A nanobody against a Pantoea toxin, substitution by substitution

A glutamine sits among leucines and isoleucines on a helix of this Pantoea toxin, offering hydrogen bonds on an otherwise oily patch. The binder is a nanobody, numbered sequentially rather than by an antibody scheme. Every structure and outcome here is computed, and none is measured.

Target sequence: MTLKISQEAQEDIHDIRRYTAKNWGKAKAIEYILQLQLTMKTLEKSPQLGIERDEIRAGARSFPCGRHIIFYRALADGIVVTAVLGQLQDPKRHL

Starting binder: QVQLQESGGGLVQPGGSLRLSCAASGTISKYNPLGWYRQAPGKERELVASILIGDITDYAESVEGRFTISRDNVKNTLYLQMNSLKPEDTAMYYCRDYWRDSWGQGTQVTVSS

Predicted structure:
């Protein structure tokens, strides 16, 4: 099983961690980032769980987690996470 | 199955340093979130430090500036460098693999005059 995370998605997660820590403290930020990462592990095992989003990019899928949406592509044996966006962000501007 | 084993604990005087290691028996992904926890007698296990995706590190306020978490992905080993140790740092220290939901058996750190 393969979980890959693009540089853009890693930057998204770093931004989310900073924002969450600033507004709700470090303990909440750690908890939330772990929730995102555990969800990514679930998607690695079951890539079909996310909604197909071919209108954004061919092969794209999305899955909600907390206040964010995880965007990813299926691989032969796992996934590539391509972005983690707030539910109000425009995915076409970021994918 | 990947097993975790902590080492590097011991008795140290206040102001001293220790480096804890957590060796994994197999390969751990560089994206795998890992953490150090500690438990003092009569208290709940508490998070000390975590290393998350993208090598994002976070620390409990009580240890920030004194402790440093790091990982060596070639050796599949997680580290905790503990400087300026205080008696309140006395605890059993555990490493955790969040994805496998697994823990090591712990290593004792005792800070005493």
């Amino acid at each position: 099983m393969t979980l890959k995370i693009s540089q853009e998605a890693q930057e998204d997660i770093h931004d989310i961690r900073r924002y969450t820590a600033k507004n709700w403290g470090k303990a909440k930020a750690i908890e939330y980032i772990l929730q995102l990462q555990l969800t990514m592990k679930t998607l690695e095992k079951s890539p079909q769980l996310g909604i197909e989003r071919d209108e954004i990019r061919a092969g794209a899928r999305s899955f909600p987690c907390g206040r964010h949406i995880i965007f990813y592509r299926a691989l032969a044996d796992g996934i590539v996470v391509t972005a983690v966006l707030g539910q109000l962000q425009d995915p076409k501007r970021h994918l | 199955q990947v097993q975790l084993q902590e080492s590097g604990g011991g008795l140290v005087q206040p102001g001293g340093s220790l480096r804890l290691s957590c060796a994994a028996s197999g390969t751990i992904s560089k994206y795998n979130p890992l953490g150090w926890y500690r438990q003092a007698p009569g208290k709940e296990r508490e998070l000390v430090a975590s290393i998350l995706i993208g090598d994002i590190t976070d620390y409990a306020e009580s240890v920030e500036g004194r402790f440093t978490i790091s990982r060596d992905n070639v050796k599949n080993t997680l580290y905790l460098q503990m400087n300026s140790l205080k008696p309140e740092d006395t605890a059993m220290y555990y490493c955790r693999d969040y994805w496998r939901d697994s823990w090591g058996q712990g290593t004792q750190v005792t800070v005493s005059s």

That glutamine is the target's Gln37. The binder's Tyr31, Pro33, Ile53 and Trp99 surround it, while its Leu52 and Tyr98 rest on the target's Leu34. Each round alters the parent sequence, meaning the best binder so far.

Round 1, leucine 52 to asparagine with tyrosine 59 to glutamate: no appreciable change in predicted binding. In CDR2, Leu52 lies against the target's Ile33 and Leu34, whereas Asn52 hydrogen bonds to Gln37. Glu59 keeps the backbone bond to the target's Lys26. The binder's Ile53 loses its backbone bond to Gln37 and trades Ile13 for Gln10, so gains and losses may cancel. The parent stays.

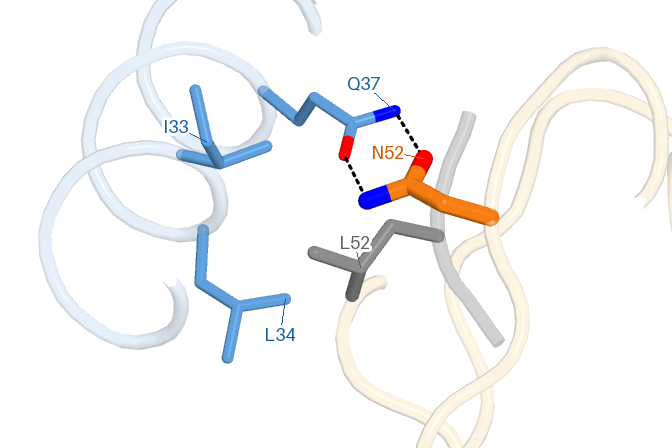
Leucine 52 to asparagine near the target's Ile33, Leu34 and Gln37, with the old side chain gray, the new one orange and target residues blue. Only one of the repeated predictions is pictured each time, with dashes for its possible hydrogen bonds; the text follows the consensus of the predictions, so the two can differ.

Round 2 takes tyrosine 59 to glycine, which leaves the modelled complex about as stable as before. The backbone bond to the target's Lys26 fades to a marginal contact. Neither that bond nor the aromatic ring appears to contribute much, and the parent is unchanged.

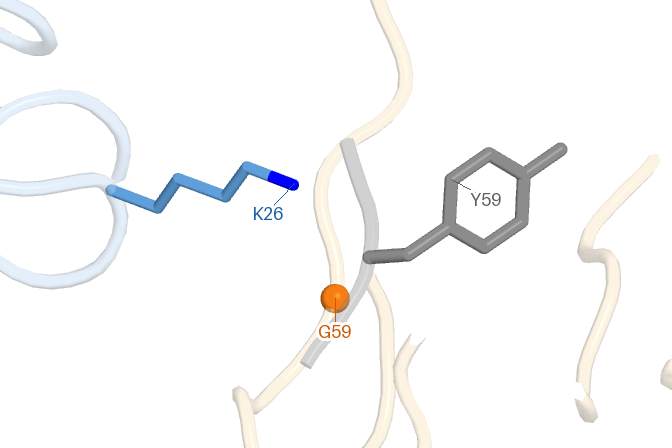
Tyrosine 59 to glycine, beside the target's Lys26.

In round 3, with serine 50 to glycine, predicted affinity decreases sharply. Ser50 only grazes the target's Ile30, and the variant has no reliable placement on the toxin. So faint a contact cannot explain the loss; the serine may instead support the shape of CDR2. It stays.

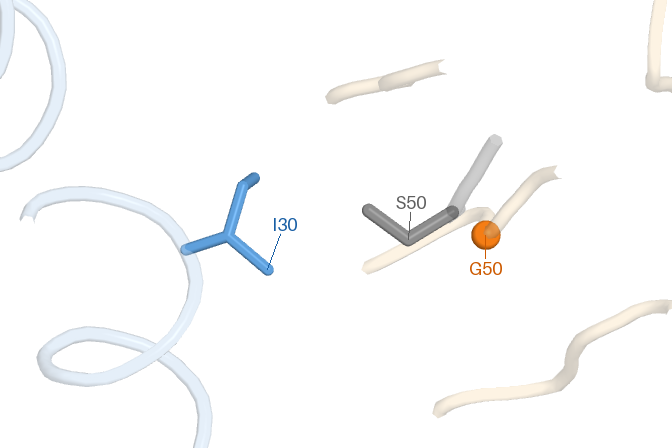
Serine 50 to glycine, near the target's Ile30.

In round 4, the leucine 52 to tyrosine variant is predicted to engage the target less strongly than the parent sequence does. Leucine's fit against the target's Ile33 and Leu34 gives way to an uncertain binding geometry. A long, rigid ring may be awkward this close to the helix, and leucine is retained.

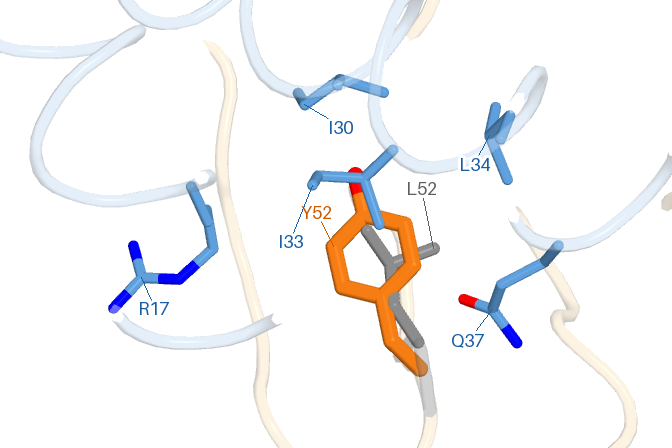
Leucine 52 to tyrosine, with the target's Arg17, Ile30, Ile33, Leu34 and Gln37.

Round 5, proline 33 to glutamine: a much worse binder by prediction. This CDR1 proline nestles against the target's Leu34 and Gln37, and with glutamine no dependable complex emerges. Proline both presents a compact nonpolar ring and restrains the backbone, and a flexible polar side chain plausibly gives up both advantages.

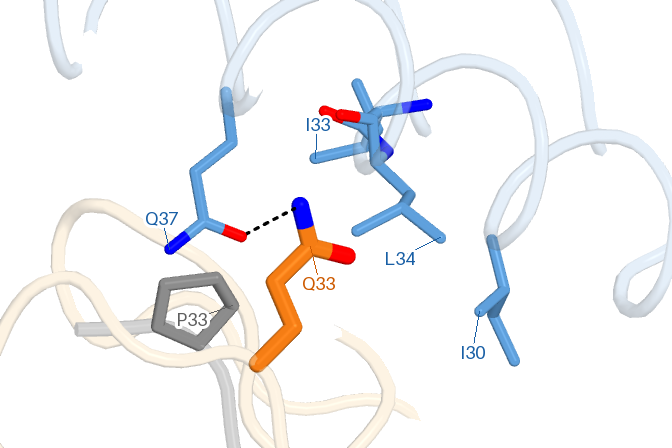
Proline 33 to glutamine, facing the target's Ile30, Ile33, Leu34 and Gln37.

Round 6 starts again from the same parent, and proline 33 to phenylalanine greatly destabilizes the modelled complex. No trustworthy arrangement replaces proline's contacts with the target's Leu34 and Gln37. Phenylalanine is hydrophobic, so oiliness alone seems insufficient here.

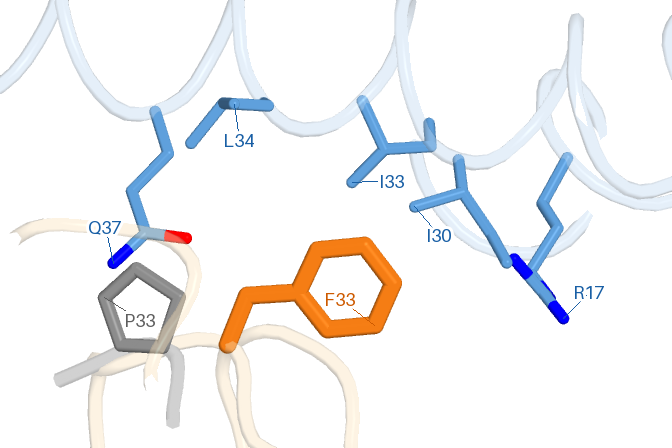
Proline 33 to phenylalanine, among the target's Arg17, Ile30, Ile33, Leu34 and Gln37.

As a result of proline 33 to alanine in round 7, computed affinity decreases, though less steeply than with the larger residues. The variant again lacks a clear position against the target's Leu34 and Gln37. Alanine is unlikely to crowd anything, which suggests that the ring itself is missed. Proline stays.

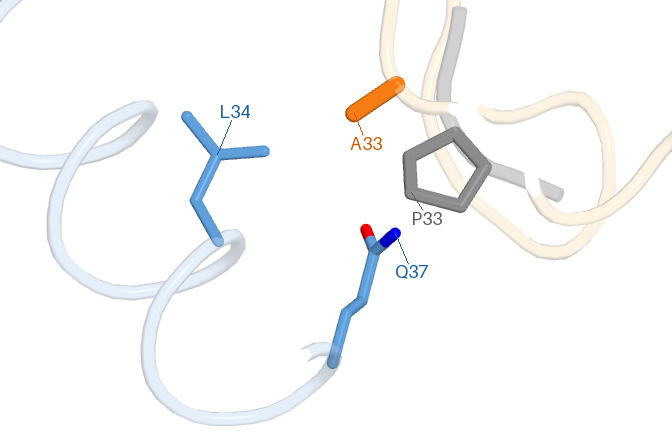
Proline 33 to alanine, opposite the target's Leu34 and Gln37.

The round 8 variant, tyrosine 31 to phenylalanine with tryptophan 99 to threonine, is expected to hold the target less strongly than its parent. Tyr31 in CDR1 covers the target's strand residues Leu3 and Ile5. Trp99 in CDR3 lies on Leu3 and Lys41 and hydrogen bonds to the Gln37 backbone. The variant, missing a hydroxyl and a broad indole ring, cannot be placed confidently. Either loss could be responsible, and both substitutions are dropped.

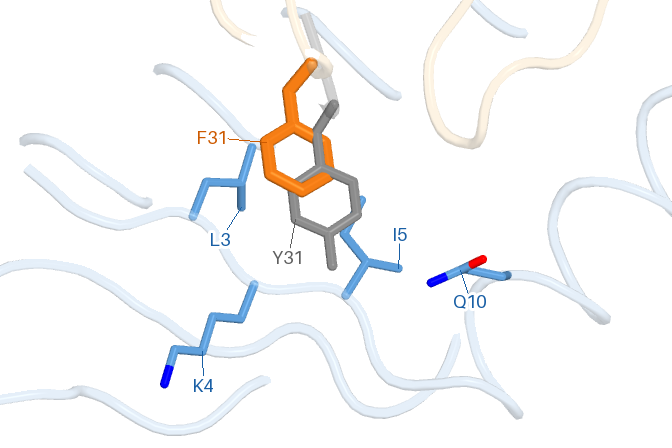
Tyrosine 31 to phenylalanine, beside the target's Leu3, Lys4, Ile5 and Gln10.

Round 9, tyrosine 31 to glutamate with tyrosine 98 to threonine: a worse predicted binder. The parent's two rings cover the target's Leu3 and Ile5 and, from CDR3, its Leu34. Their replacements yield no settled complex. Smaller polar groups probably shield these nonpolar surfaces poorly, though the two effects cannot be separated. Neither is kept.

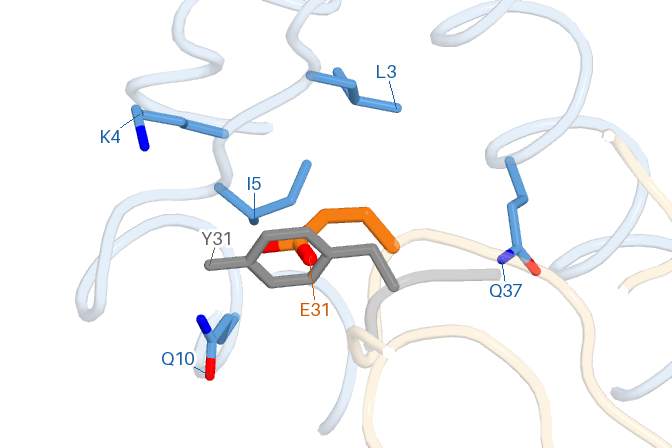
Tyrosine 31 to glutamate, with the target's Leu3, Lys4, Ile5, Gln10 and Gln37.

In round 10, glycine 54 to aspartate stabilizes the predicted complex. Gly54 in CDR2 brushes the target's Gln10, and Asp54 brushes His14 instead. Meanwhile the binder's Leu47 leaves the target's Ile30, Asp58 loses its salt bridge to Arg17, and Tyr59 loses its bond to Lys26. These contacts do not account for the gain, although a carboxylate is a reasonable neighbour for histidine. Asp54 enters the parent sequence.

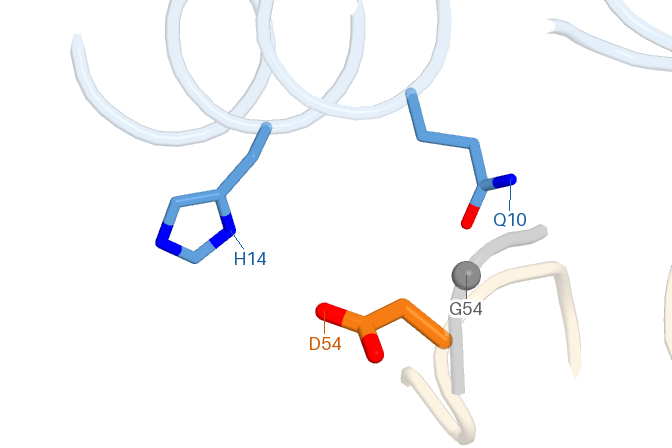
Glycine 54 to aspartate, near the target's Gln10 and His14.

With aspartate 58 to asparagine in round 11, predicted affinity increases greatly. Both side chains rest against the target's Ile30, so no new contact explains it. With the Arg17 salt bridge already gone, a neutral amide of similar shape may be less costly to hold beside an isoleucine than an unpaired charge. Asn58 is carried forward.

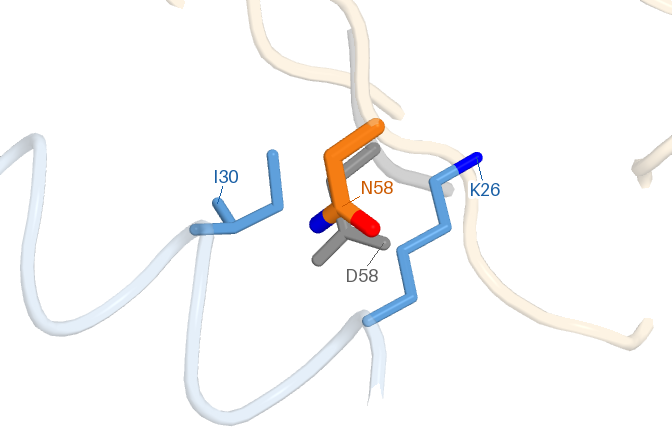
Aspartate 58 to asparagine, beside the target's Lys26 and Ile30.

In round 12, the isoleucine 56 to valine variant engages the modelled target far less strongly than the parent does. Ile56 in CDR2 spans the target's His14 and Arg17, but valine, one carbon smaller, reaches only Arg17. The binder's Asp54 also loses His14, Leu52 loses Leu34 and Ile53 loses Ile5, although Tyr31 picks up Gln10. The extra carbon appears to help seat the whole loop, and isoleucine remains.

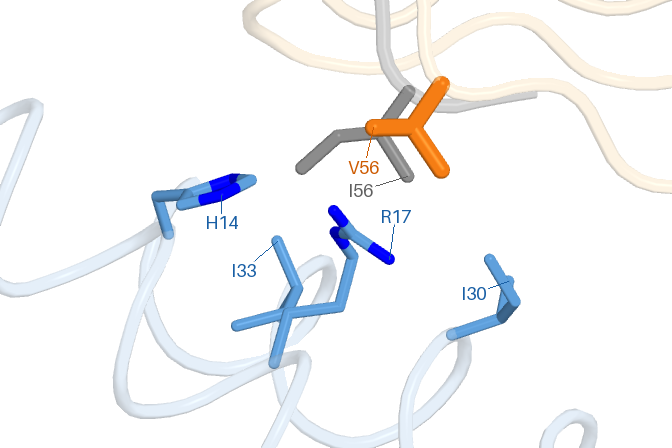
Isoleucine 56 to valine, with the target's His14, Arg17, Ile30 and Ile33.

Round 13, proline 33 to valine: a far worse binder in the prediction. Proline's fit on the target's Leu34 and Gln37 is replaced by no convincing arrangement. Valine is nonpolar and close in size, so the result again points to the ring's shape or its hold on the backbone. The parent stands.

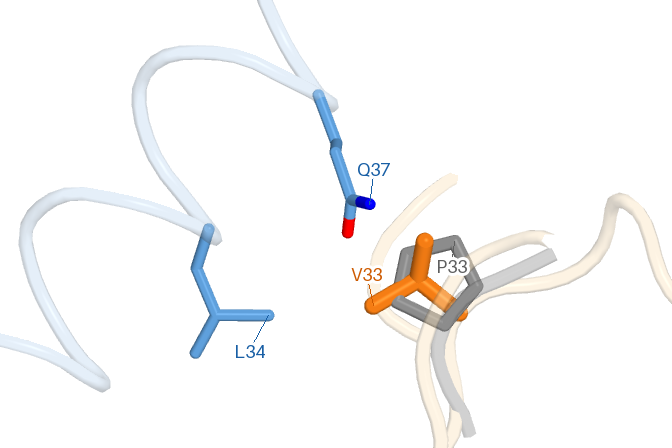
Proline 33 to valine, opposite the target's Leu34 and Gln37.

Round 14 pairs proline 33 to arginine with serine 50 to asparagine, which severely destabilizes the computed complex. A long charged side chain replaces the ring on the target's Leu34 and Gln37, a larger amide replaces the serine near Ile30, and the binding geometry becomes uncertain. Losing proline could suffice, so little can be inferred about Asn50. Both are discarded.

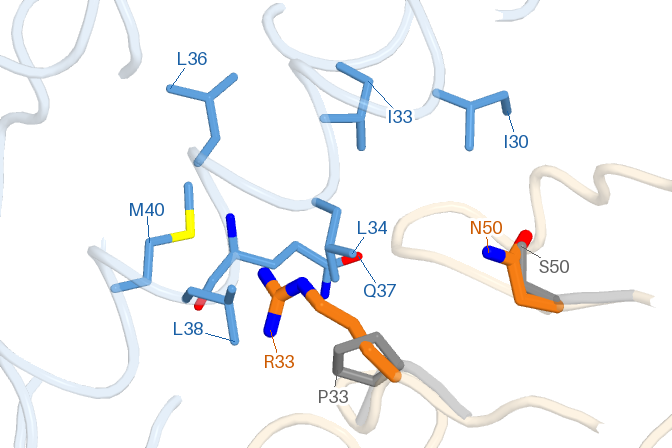
Proline 33 to arginine and serine 50 to asparagine, laid onto the earlier design's pose near the target's Ile30, Leu34 and Gln37.

Following asparagine 32 to glutamate and isoleucine 53 to leucine in round 15, predicted affinity increases. Position 32 in CDR1 has no lasting target contact before or after. Leu53 in CDR2 keeps the packing on the target's Ile13 and Gln37 and the backbone bond to Gln37, but gives up Ile5. The contacts leave the gain unexplained, and neither substitution can be credited alone. Both join the parent.

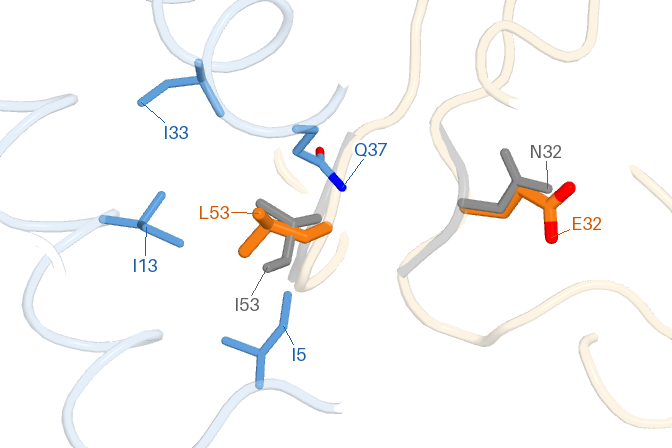
Isoleucine 53 to leucine and asparagine 32 to glutamate, with the target's Ile5, Ile13, Ile33 and Gln37.

The round 16 variant, isoleucine 56 to threonine with asparagine 58 to isoleucine, is predicted to bind far less strongly than its parent. The earlier contacts, Ile56 on the target's His14 and Arg17 and Asn58 on its Ile30, give way to an unresolved complex. Threonine is as short as valine and more polar, so it may share valine's problem, but Ile58 could also contribute. Neither is adopted.

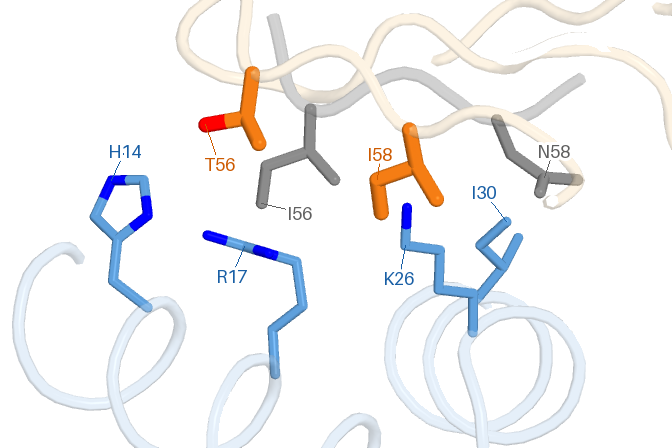
Isoleucine 56 to threonine and asparagine 58 to isoleucine, near the target's His14, Arg17, Lys26 and Ile30.

Round 17, tyrosine 31 to valine: a much worse predicted binder. In this parent, Tyr31 both packs on the target's Ile5 and hydrogen bonds to its backbone. Valine keeps the packing and the main-chain bond to Gln37 but cannot bond to Ile5 that way, and the binder's Asp54 slips off His14. Tyrosine's reach and hydroxyl probably anchor the loop to the strand, and it stays.

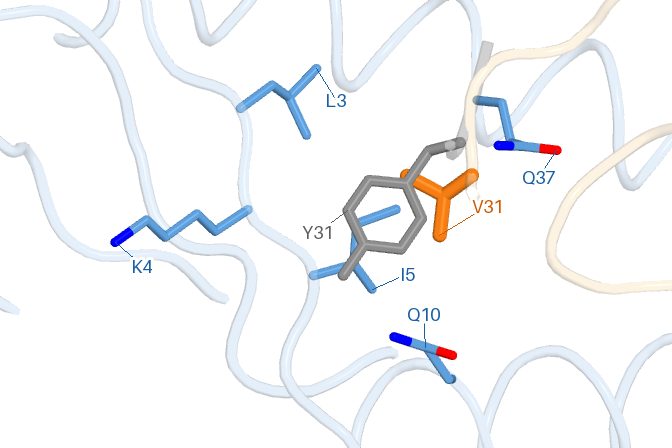
Tyrosine 31 to valine, beside the target's Leu3, Lys4, Ile5, Gln10 and Gln37.

In round 18, tyrosine 31 to threonine with leucine 52 to phenylalanine strongly destabilizes the modelled complex. Thr31 exchanges the target's Ile5 for Leu3, while Phe52 touches Ile30, Ile33 and Leu34 just as leucine does. The binder shifts, gaining contacts from Leu53 to Ile5 and from Thr57 to Arg17, but losing the hydrogen bonds from Asp54 to His14 and from Trp99 to Gln37. A short residue at 31, a bulky one at 52, or both may unseat it. The parent is retained.

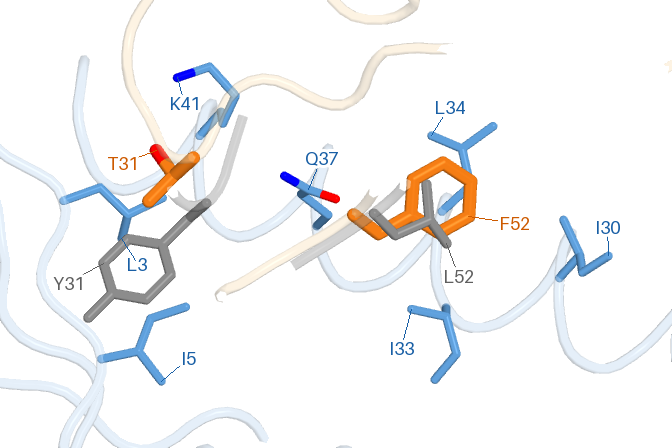
Leucine 52 to phenylalanine and tyrosine 31 to threonine, with the target's Leu3, Ile5, Ile30, Ile33, Leu34, Gln37 and Lys41.

The best design is the round 15 sequence, carrying Glu32, Leu53, Asp54 and Asn58. It is predicted to bind far better than the starting binder, with a confidently modelled interface.

Final binder: QVQLQESGGGLVQPGGSLRLSCAASGTISKYEPLGWYRQAPGKERELVASILLDDITNYAESVEGRFTISRDNVKNTLYLQMNSLKPEDTAMYYCRDYWRDSWGQGTQVTVSS

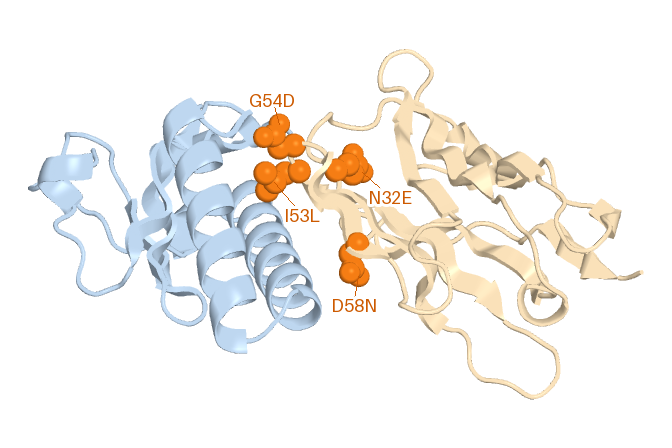
The whole final complex, with the target pale blue, the binder pale orange and side chains that differ from the start as orange spheres.

The predictions favor a binder that encloses the target's Gln37, with backbone hydrogen bonds from positions 31 and 53 and compact, nonpolar packing alongside. They favor proline at 33 over every alternative tried, tyrosine at 31 to reach the target's Ile5 backbone, and a full-length isoleucine at 56 across His14 and Arg17. Leucine suits 53 against the target's Ile13 and 52 against Ile30, Ile33 and Leu34. The aromatic Tyr98 and Trp99 cover the target's Leu34, Leu3, Leu38 and Lys41, though each is tested only in a pair.

At the edges, the predictions favor aspartate at 54, which ends up hydrogen bonded to the target's His14, and neutral asparagine at 58 beside Ile30. The binder's Glu64 keeps an untested salt bridge to the target's Lys26, and position 59 seems tolerant. They weigh against shortening 31 or 56, replacing Pro33, putting an aromatic ring at 52, stripping Ser50 to glycine, or leaving an unpaired negative charge at 58.